# Questions for a nanobody against phosphoglycolate phosphatase

The target is phosphoglycolate phosphatase from Clostridium. The site of interest spans a loop and neighbouring helical stretches, where charged side chains mingle with aromatic and aliphatic ones.

Target sequence: MKNTKCILFDCMETLIDMTELPKFEDYALWAYHGAELEDYWKDFHEFLEEYIYSKDIIEKFIISSKEYDLSEIFKIMAKRKTKDNFLIEYIFKKLMNNYWKNYKDKCYVRSDVSKTLHKLSDKYDLGIVSNFKVKSGVEDLLNSTSIAHYFKNIVVSINVGWRKPNENIYKTALDYFKFKPKEVLFVGDDYINDYVQPRKLGLNSIILDRYNKYKYIKHRISNFYELEYYIK

Starting nanobody (VHH): EVQLVESGGGLVQAGGSLRLSCAASGSSVSNILGGWYRQAPGKQRVVVASIYSDGSLYYSNSVKGRFTISRDNAKNTVYLQMNSLKPEDTAVYYCWLYDDDHERYWGQGTQVTVSS

The two are predicted to dock like this:
């Protein structure tokens, strides 16, 4: 990895963490609790079942690795409650705003991540390649955690239309930076998306394996600060 | 790897009972979201009953009062007790769960046929 000029990072669970490990229900709860929409769903369990149903409707029509906007789930849920276009927009926007407020409130950057990014930014061009379903969400998180300025380019699946491991999202980032694939290092916590697929595209990659799930992978680190020493 | 194995389906007369079982491996059934869906011929897959992470339960209106969902954490198994069965309950029944990584898993399905 001595020829590295650019480092591409995954975002969630690589750069940005959550204060609590969420269960699936928590994502629906963050939309529901505090939105003041109790007149449309009699309780959280009705809301959750309709959330699951609406998610299934969208995902039935999604071709492999195609991305969609999380707000589309809330639009379907609202359309099942009313035919009034004004109320539909009001409901899904309230749900989306409440979801995002609660999601963002649980996000933070560890101090070793911030310190390491500062050191790496002096030597390498830094970028982000993230699967994320909230429009402008990654950008908002990076700004609110004061690390946005380290990155020259931020590529998010919701803007590209394709998720990792689809090659188009990686190529979007590579087209911006214009380095040779061998000069680009990909860093993330997902084995397929952040380790295997970048290597198929000719990049180098390192897996961030904080929970020691991938002992036998050749290029792995346990802590983010190790990255500075590993690249040398 | 999470795997779900369903059993207990079959042919039964209207008014009868069946108990479906869904044995999980690779993930614990305690403190997870899971449940049962069914797919009748020519229809889309729809919710029957759910058991939530906190242990609370949900039933669709078509089965409420007749079906009971439960789990046995020691056997790592989710059950669906189906009483007062009707011909309209004829379907393939699928168990499902979300694991701790929020990945959704489905069983292969078990046929329930209720004859008049």
């Amino acid at each position: 990895m001595k020829n590295t000029k650019c480092i591409l990072f995954d975002c969630m669970e690589t750069l940005i963490d959550m204060t609590e490990l969420p269960k699936f229900e928590d994502y629906a709860l963050w939309a529901y609790h505090g939105a003041e929409l109790e007149d449309y769903w009699k309780d959280f369990h009705e809301f959750l079942e309709e959330y699951i149903y609406s998610k299934d409707i969208i995902e039935k029509f999604i071709i492999s690795s195609k991305e969609y906007d999380l707000s589309e789930i809330f639009k379907i849920m609202a359309k099942r409650k009313t035919k009034d276009n004004f109320l539909i927009e009001y409901i899904f926007k309230k749900l989306m705003n409440n979801y995002w407020k609660n999601y963002k409130d649980k996000c933070y950057v560890r101090s070793d991540v911030s310190k390491t990014l500062h050191k790496l930014s002096d030597k390498y061009d830094l970028g982000i390649v993230s699967n994320f379903k909230v429009k402008s969400g990654v950008e908002d998180l990076l700004n609110s955690t004061s690390i946005a300025h380290y990155f020259k380019n931020i590529v998010v699946s919701i803007n590209v239309g394709w998720r990792k491991p689809n090659e188009n999202i990686y190529k979007t980032a590579l087209d911006y930076f214009k380095f040779k694939p061998k000069e680009v290092l990909f860093v993330g916590d997902d084995y397929i998306n952040d380790y295997v697929q970048p290597r198929k595209l000719g990049l180098n990659s390192i897996i961030l394996d904080r929970y020691n799930k991938y002992k036998y992978i050749k290029h792995r680190i346990s802590n983010f600060y190790e990255l500075e020493y590993y690249i040398k | 790897e999470v795997q779900l194995v369903e059993s207990g389906g079959g042919l039964v007369q209207a008014g009868g009972s069946l108990r479906l079982s869904c044995a999980a491996s690779g993930s614990s059934v305690s403190n997870i979201l899971g449940g049962w869906y069914r797919q009748a011929p020519g229809k889309q897959r729809v919710v029957v009953a759910s058991i939530y992470s906190d242990g609370s339960l949900y039933y669709s209106n078509s089965v409420k009062g007749r079906f009971t969902i439960s789990r046995d954490n020691a056997k790592n198994t989710v059950y669906l007790q189906m009483n007062s069965l009707k011909p309209e309950d004829t379907a393939v029944y699928y168990c499902w769960l979300y694991d701790d990584d929020h990945e959704r898993y489905w069983g292969q399905g078990t046929q329930v046929t209720v004859s008049s």

Every structure and binding outcome here is a computer prediction, with nothing measured. Numbering is sequential along each chain, without an antibody scheme. Each variant is built from, and compared with, the best design so far, called the reference.

## L33Y

What happens when the binder's Leu33, in CDR1, becomes tyrosine?

Prediction: The variant ranks far higher and becomes the reference. The starting design has no reliable placement on the target, whereas Tyr33 now rests against target Phe24, Glu25 and Leu48. A broad ring plausibly covers this largely hydrophobic patch better than leucine can.

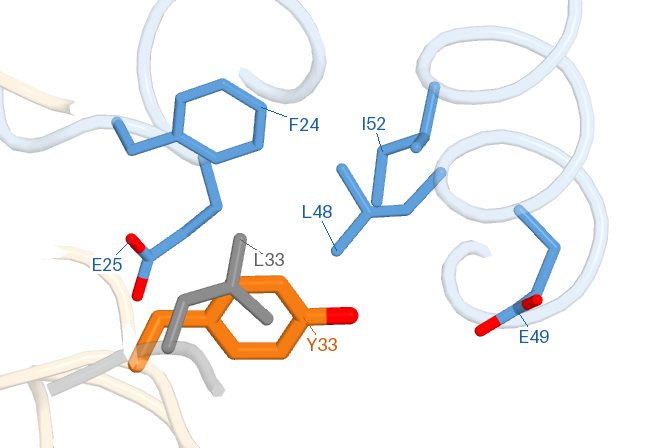
L33Y beside target Phe24, Glu25 and Leu48, with the old side chain gray, the new one orange and target residues blue. The close-ups each come from a single predicted structure, whose polar contacts are dashed; the discussion ignores those that don't recur across predictions.

## Y33F/Y98R

Suppose the binder's Tyr33 becomes phenylalanine while Tyr98, in CDR3, becomes arginine. What follows?

Prediction: A large predicted loss. Both tyrosines touch target Phe24 in the reference, and the variant no longer docks convincingly. Placing a charge beside that ring may be costly, but its effect cannot be separated from that of the missing hydroxyl at 33.

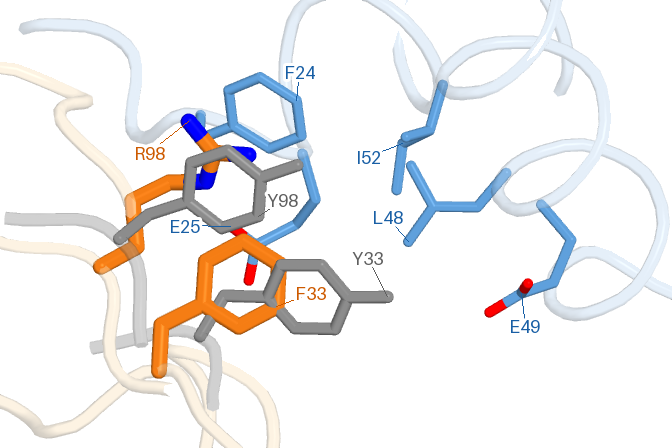
Y33F/Y98R laid onto the reference pose, near target Phe24, Glu25 and Leu48.

## Y98V

And if the binder's Tyr98 alone changes, to valine?

Prediction: This ranks far worse. The arrangement with Tyr98 against target Phe24 gives way to an uncertain one. Valine is hydrophobic but short, suggesting that this position needs the reach or flat face of a ring.

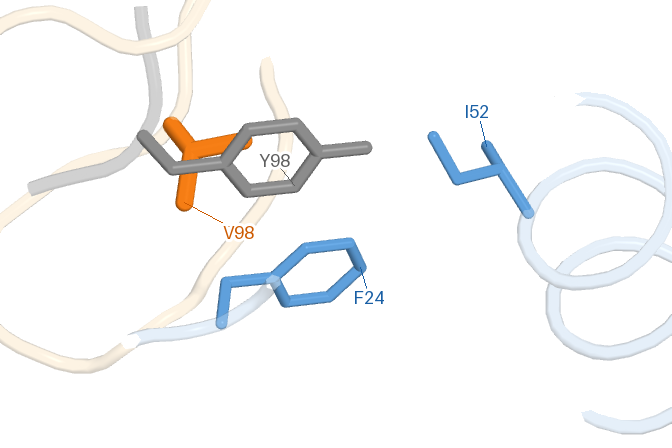
Y98V with target Phe24 and Ile52.

## N31G/D54R/D101Y

What comes of a mutation in each binder loop: glycine at 31 in CDR1, arginine at 54 in CDR2 and tyrosine at 101 in CDR3?

Prediction: Predicted affinity rises, and all three mutations are carried forward. Asp54 has no stable partner, whereas Arg54 forms salt bridges with target Glu20 and Asp26. Position 31 only grazes target Lys23 before and after, and 101 makes no lasting contact either way. Charge complementarity is the likeliest explanation, although this variant does not isolate it.

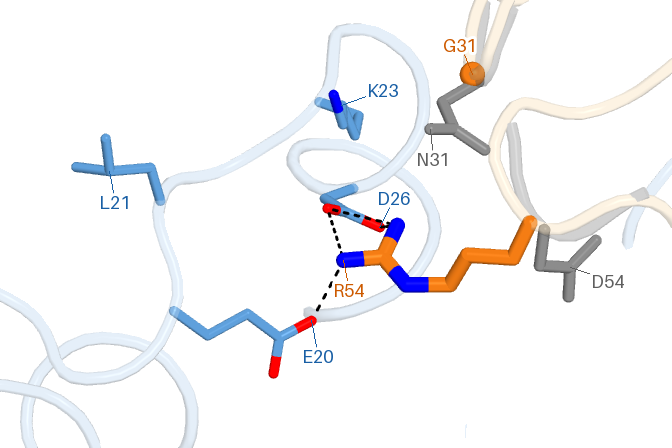
D54R and N31G near target Glu20, Lys23 and Asp26.

## G31N/Y52N/R54E

How does the binder fare with Asn31 restored, plus asparagine at 52 and glutamate at 54 in CDR2?

Prediction: It ranks far lower, without a dependable binding mode. In the reference, Tyr52 hydrogen-bonds to target His45 and leans on target Leu48. Asparagine lacks its reach, and Glu54 would probably repel the acidic residues that arginine pairs with. Either could contribute.

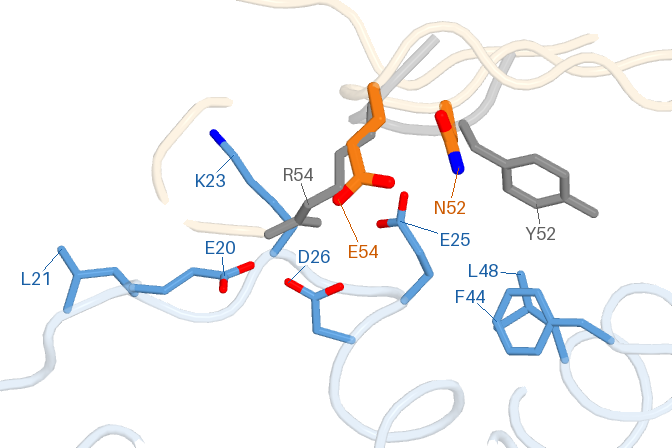
Y52N and R54E overlaid on the reference pose, with target Glu20, Asp26, Phe44 and Leu48.

## Y33W/Y58F

What if the binder trades rings for other rings, taking tryptophan at 33 and phenylalanine at 58 in CDR2?

Prediction: The ranking is about level, and the reference stays. Trp33 keeps target Leu48 and Ile52 but exchanges Phe24 and Glu25 for His45 and Glu49. Phe58 loses the hydrogen bond to target His45, yet still touches it and also meets target Asp43.

Elsewhere, binder Tyr37 and Arg54 gain hydrogen bonds to target His45 and the Leu21 backbone, respectively, while binder His102 releases target Pro22, Lys23 and Tyr27. Gains and losses appear to cancel.

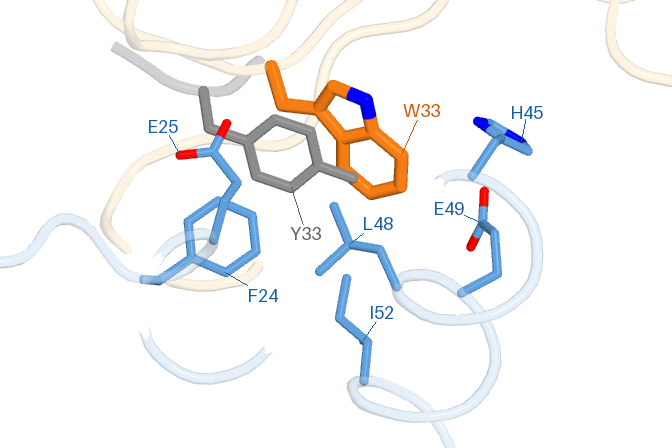
Y33W among target Phe24, His45, Leu48, Glu49 and Ile52.

## Y58E/Y98D

Now the binder's Tyr58 and Tyr98 both become acidic. Which way does the ranking go?

Prediction: The variant ranks much worse and finds no clear docking position. The rings that meet target His45 and Phe24 are gone, and extra negative charge probably suits this already acidic site poorly.

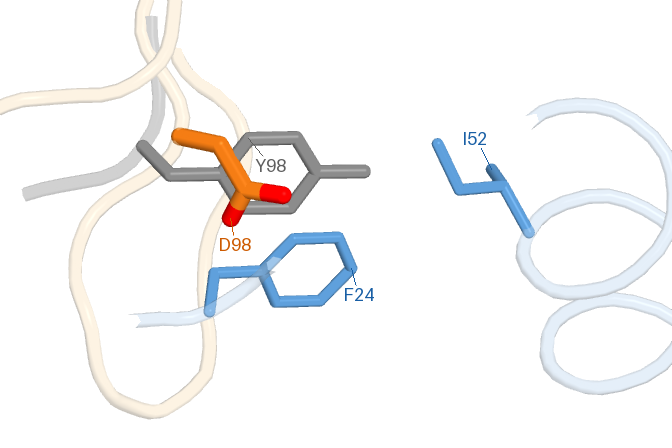
Y98D placed on the reference pose, beside target Phe24 and Ile52.

## S30A

What does removing the hydroxyl from the binder's Ser30, in CDR1, do?

Prediction: Predicted affinity is essentially unchanged, and the mutation is not kept. Neither serine nor alanine engages the target consistently, which fits the result.

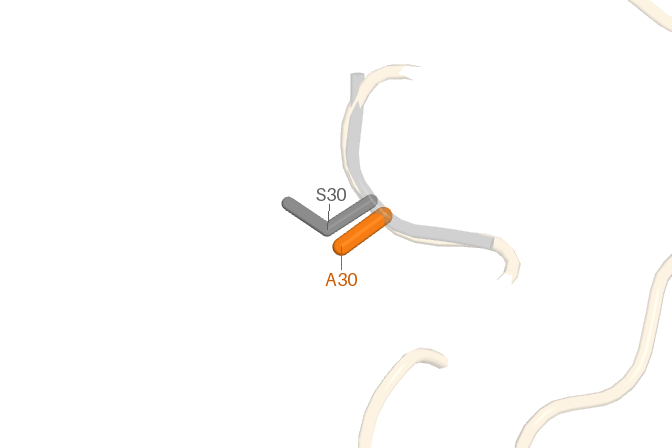
S30A, with no target residue near enough to draw.

## I32Q/G34V

What about the binder residues flanking Tyr33, with glutamine at 32 and valine at 34?

Prediction: A predicted gain, making this the new reference. Gln32 brushes target Lys23, where Ile32 has no stable contact. Position 34 has no steady partner either way, and binder Tyr37 loses its hydrogen bond to target Glu49. These contacts do not explain the gain, though a change in CDR1 shape might.

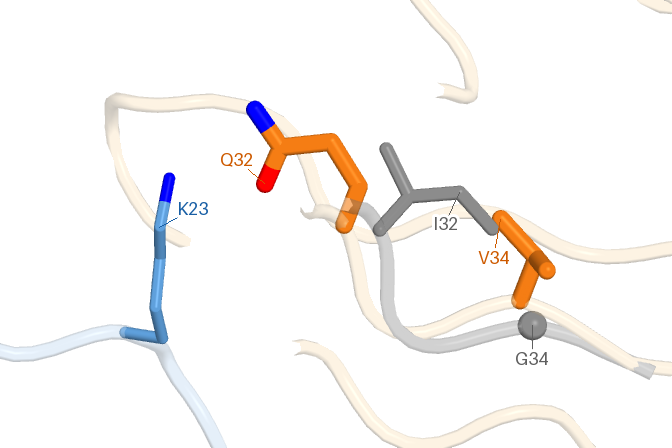
I32Q/G34V with target Lys23.

## S53K

Lysine replaces the binder's Ser53, in CDR2. What would you expect?

Prediction: Predicted affinity falls sharply. Ser53 nestles against target Lys23 and hydrogen-bonds to target Glu25 through both backbone and side chain, whereas the lysine variant cannot be placed reliably. Even beside an acidic residue, lysine may be too long, or may be repelled by Lys23.

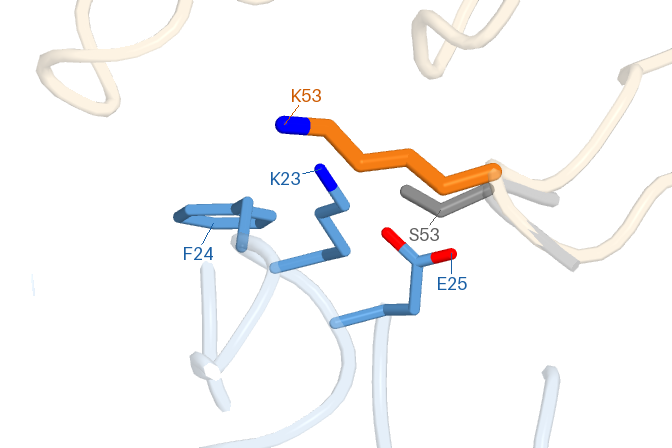
S53K beside target Lys23, Phe24 and Glu25.

## G31W/Y33L/Y98L

How does the binder respond to tryptophan at 31 and leucines at 33 and 98?

Prediction: It ranks far lower, with no trustworthy pose. The reference uses Gly31's backbone to hydrogen-bond to target Lys23, and both tyrosines to cover target Phe24. Losing those rings fits the earlier single mutations, though bulk at 31 may also matter.

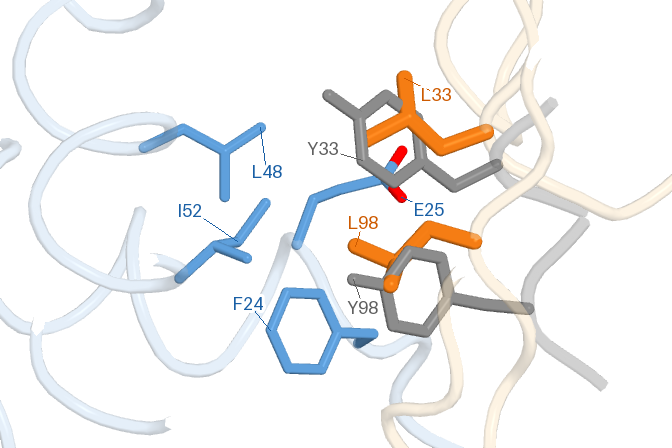
Y33L and Y98L near target Phe24, Leu48 and Ile52.

## Y52H/S53N

What if the binder's CDR2 takes histidine at 52 and asparagine at 53?

Prediction: This variant ranks lower. Tyr52 lies against target Phe44 and Leu48, whereas His52 turns to hydrogen-bond with target Glu25. Asn53 still holds target Lys23 and Glu25. Binder Gly31, Val47 and Arg54 lose, respectively, the hydrogen bond to target Lys23 and packing against His45 and Glu20. The new polar contact seemingly cannot repay these losses.

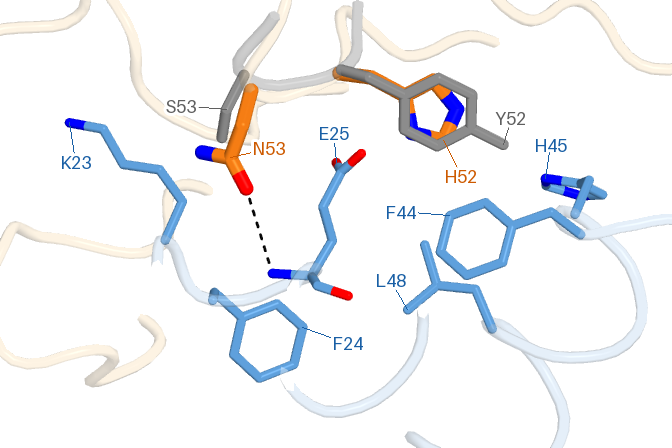
Y52H/S53N with target Lys23, Glu25, Phe44 and Leu48.

## S53L/R54F/R104T

Consider leucine at binder position 53, phenylalanine at 54 and threonine at 104, in CDR3. What results?

Prediction: The predicted loss is large, and the placement becomes uncertain. The mutations remove the hydroxyl that bonds to target Glu25, along with the charges that pair with target Glu20 and Asp26 (Arg54) and Asp56 (Arg104). Their individual shares are unknown.

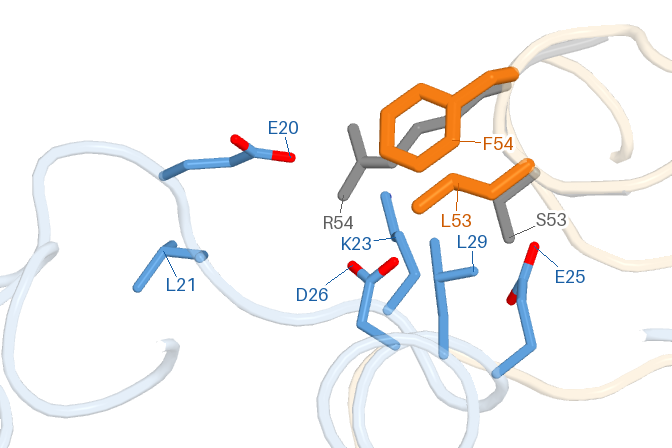
S53L and R54F superimposed on the reference pose, near target Glu20, Glu25 and Asp26.

## S53T/Y58A

Where does the binder land with threonine at 53 and alanine at 58?

Prediction: It ranks far worse. Thr53 preserves serine's hydrogen bonds to target Glu25, while Ala58 touches target His45 but no longer hydrogen-bonds to it. Binder Gly31, Val47 and Arg54 lose the same contacts as in the previous variant, although Tyr33 gains target Ile52 and Tyr52 bonds to His45. The missing ring at 58 is a reasonable suspect, but threonine's extra methyl could also shift the loop.

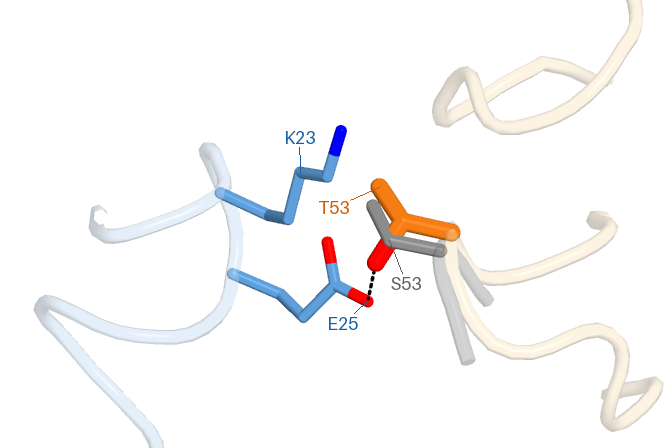
S53T with target Lys23 and Glu25.

## R54S

What happens when only the binder's Arg54 changes, to serine?

Prediction: Predicted affinity falls. The salt bridges to target Glu20 and Asp26 disappear, and Ser54 merely skims target Glu25. This isolates a contribution from arginine, probably through its charge and reach.

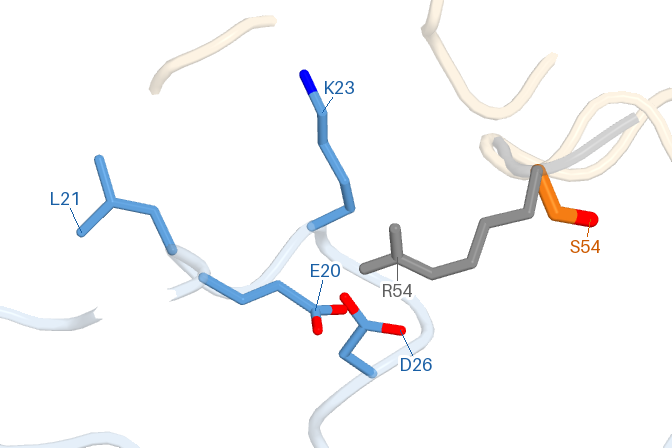
R54S near target Glu20 and Asp26.

## What does this target want?

The best design carries N31G/I32Q/L33Y/G34V/D54R/D101Y. It ranks far higher than the start, with moderate confidence in its predicted interface.

Final sequence: EVQLVESGGGLVQAGGSLRLSCAASGSSVSGQYVGWYRQAPGKQRVVVASIYSRGSLYYSNSVKGRFTISRDNAKNTVYLQMNSLKPEDTAVYYCWLYDDYHERYWGQGTQVTVSS

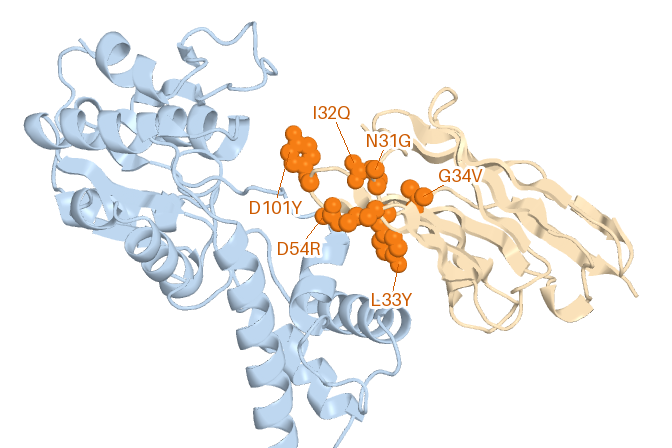
The whole final complex, with the target pale blue, the binder pale orange and side chains that differ from the start as orange spheres.

The predictions favor aromatic rings over the target's hydrophobic patch: binder Tyr33 and Tyr98 on Phe24, and Tyr52 on Phe44 and Leu48. Nearby, binder Tyr58 and framework Val47 meet target His45.

Around that core, they favor a small hydrogen-bonding serine at 53 for target Glu25, and a long, positive arginine at 54 for target Glu20 and Asp26. Binder Arg104 pairs with target Asp56, while Gly31 and His102 hold the target loop at Lys23 and Pro22, though none of these three is tested alone.

They disfavor aliphatic replacements for the rings at 33 and 98, lysine at 53 and serine at 54. Combined mutations also argue, less directly, against acidic side chains at 54, 58 or 98.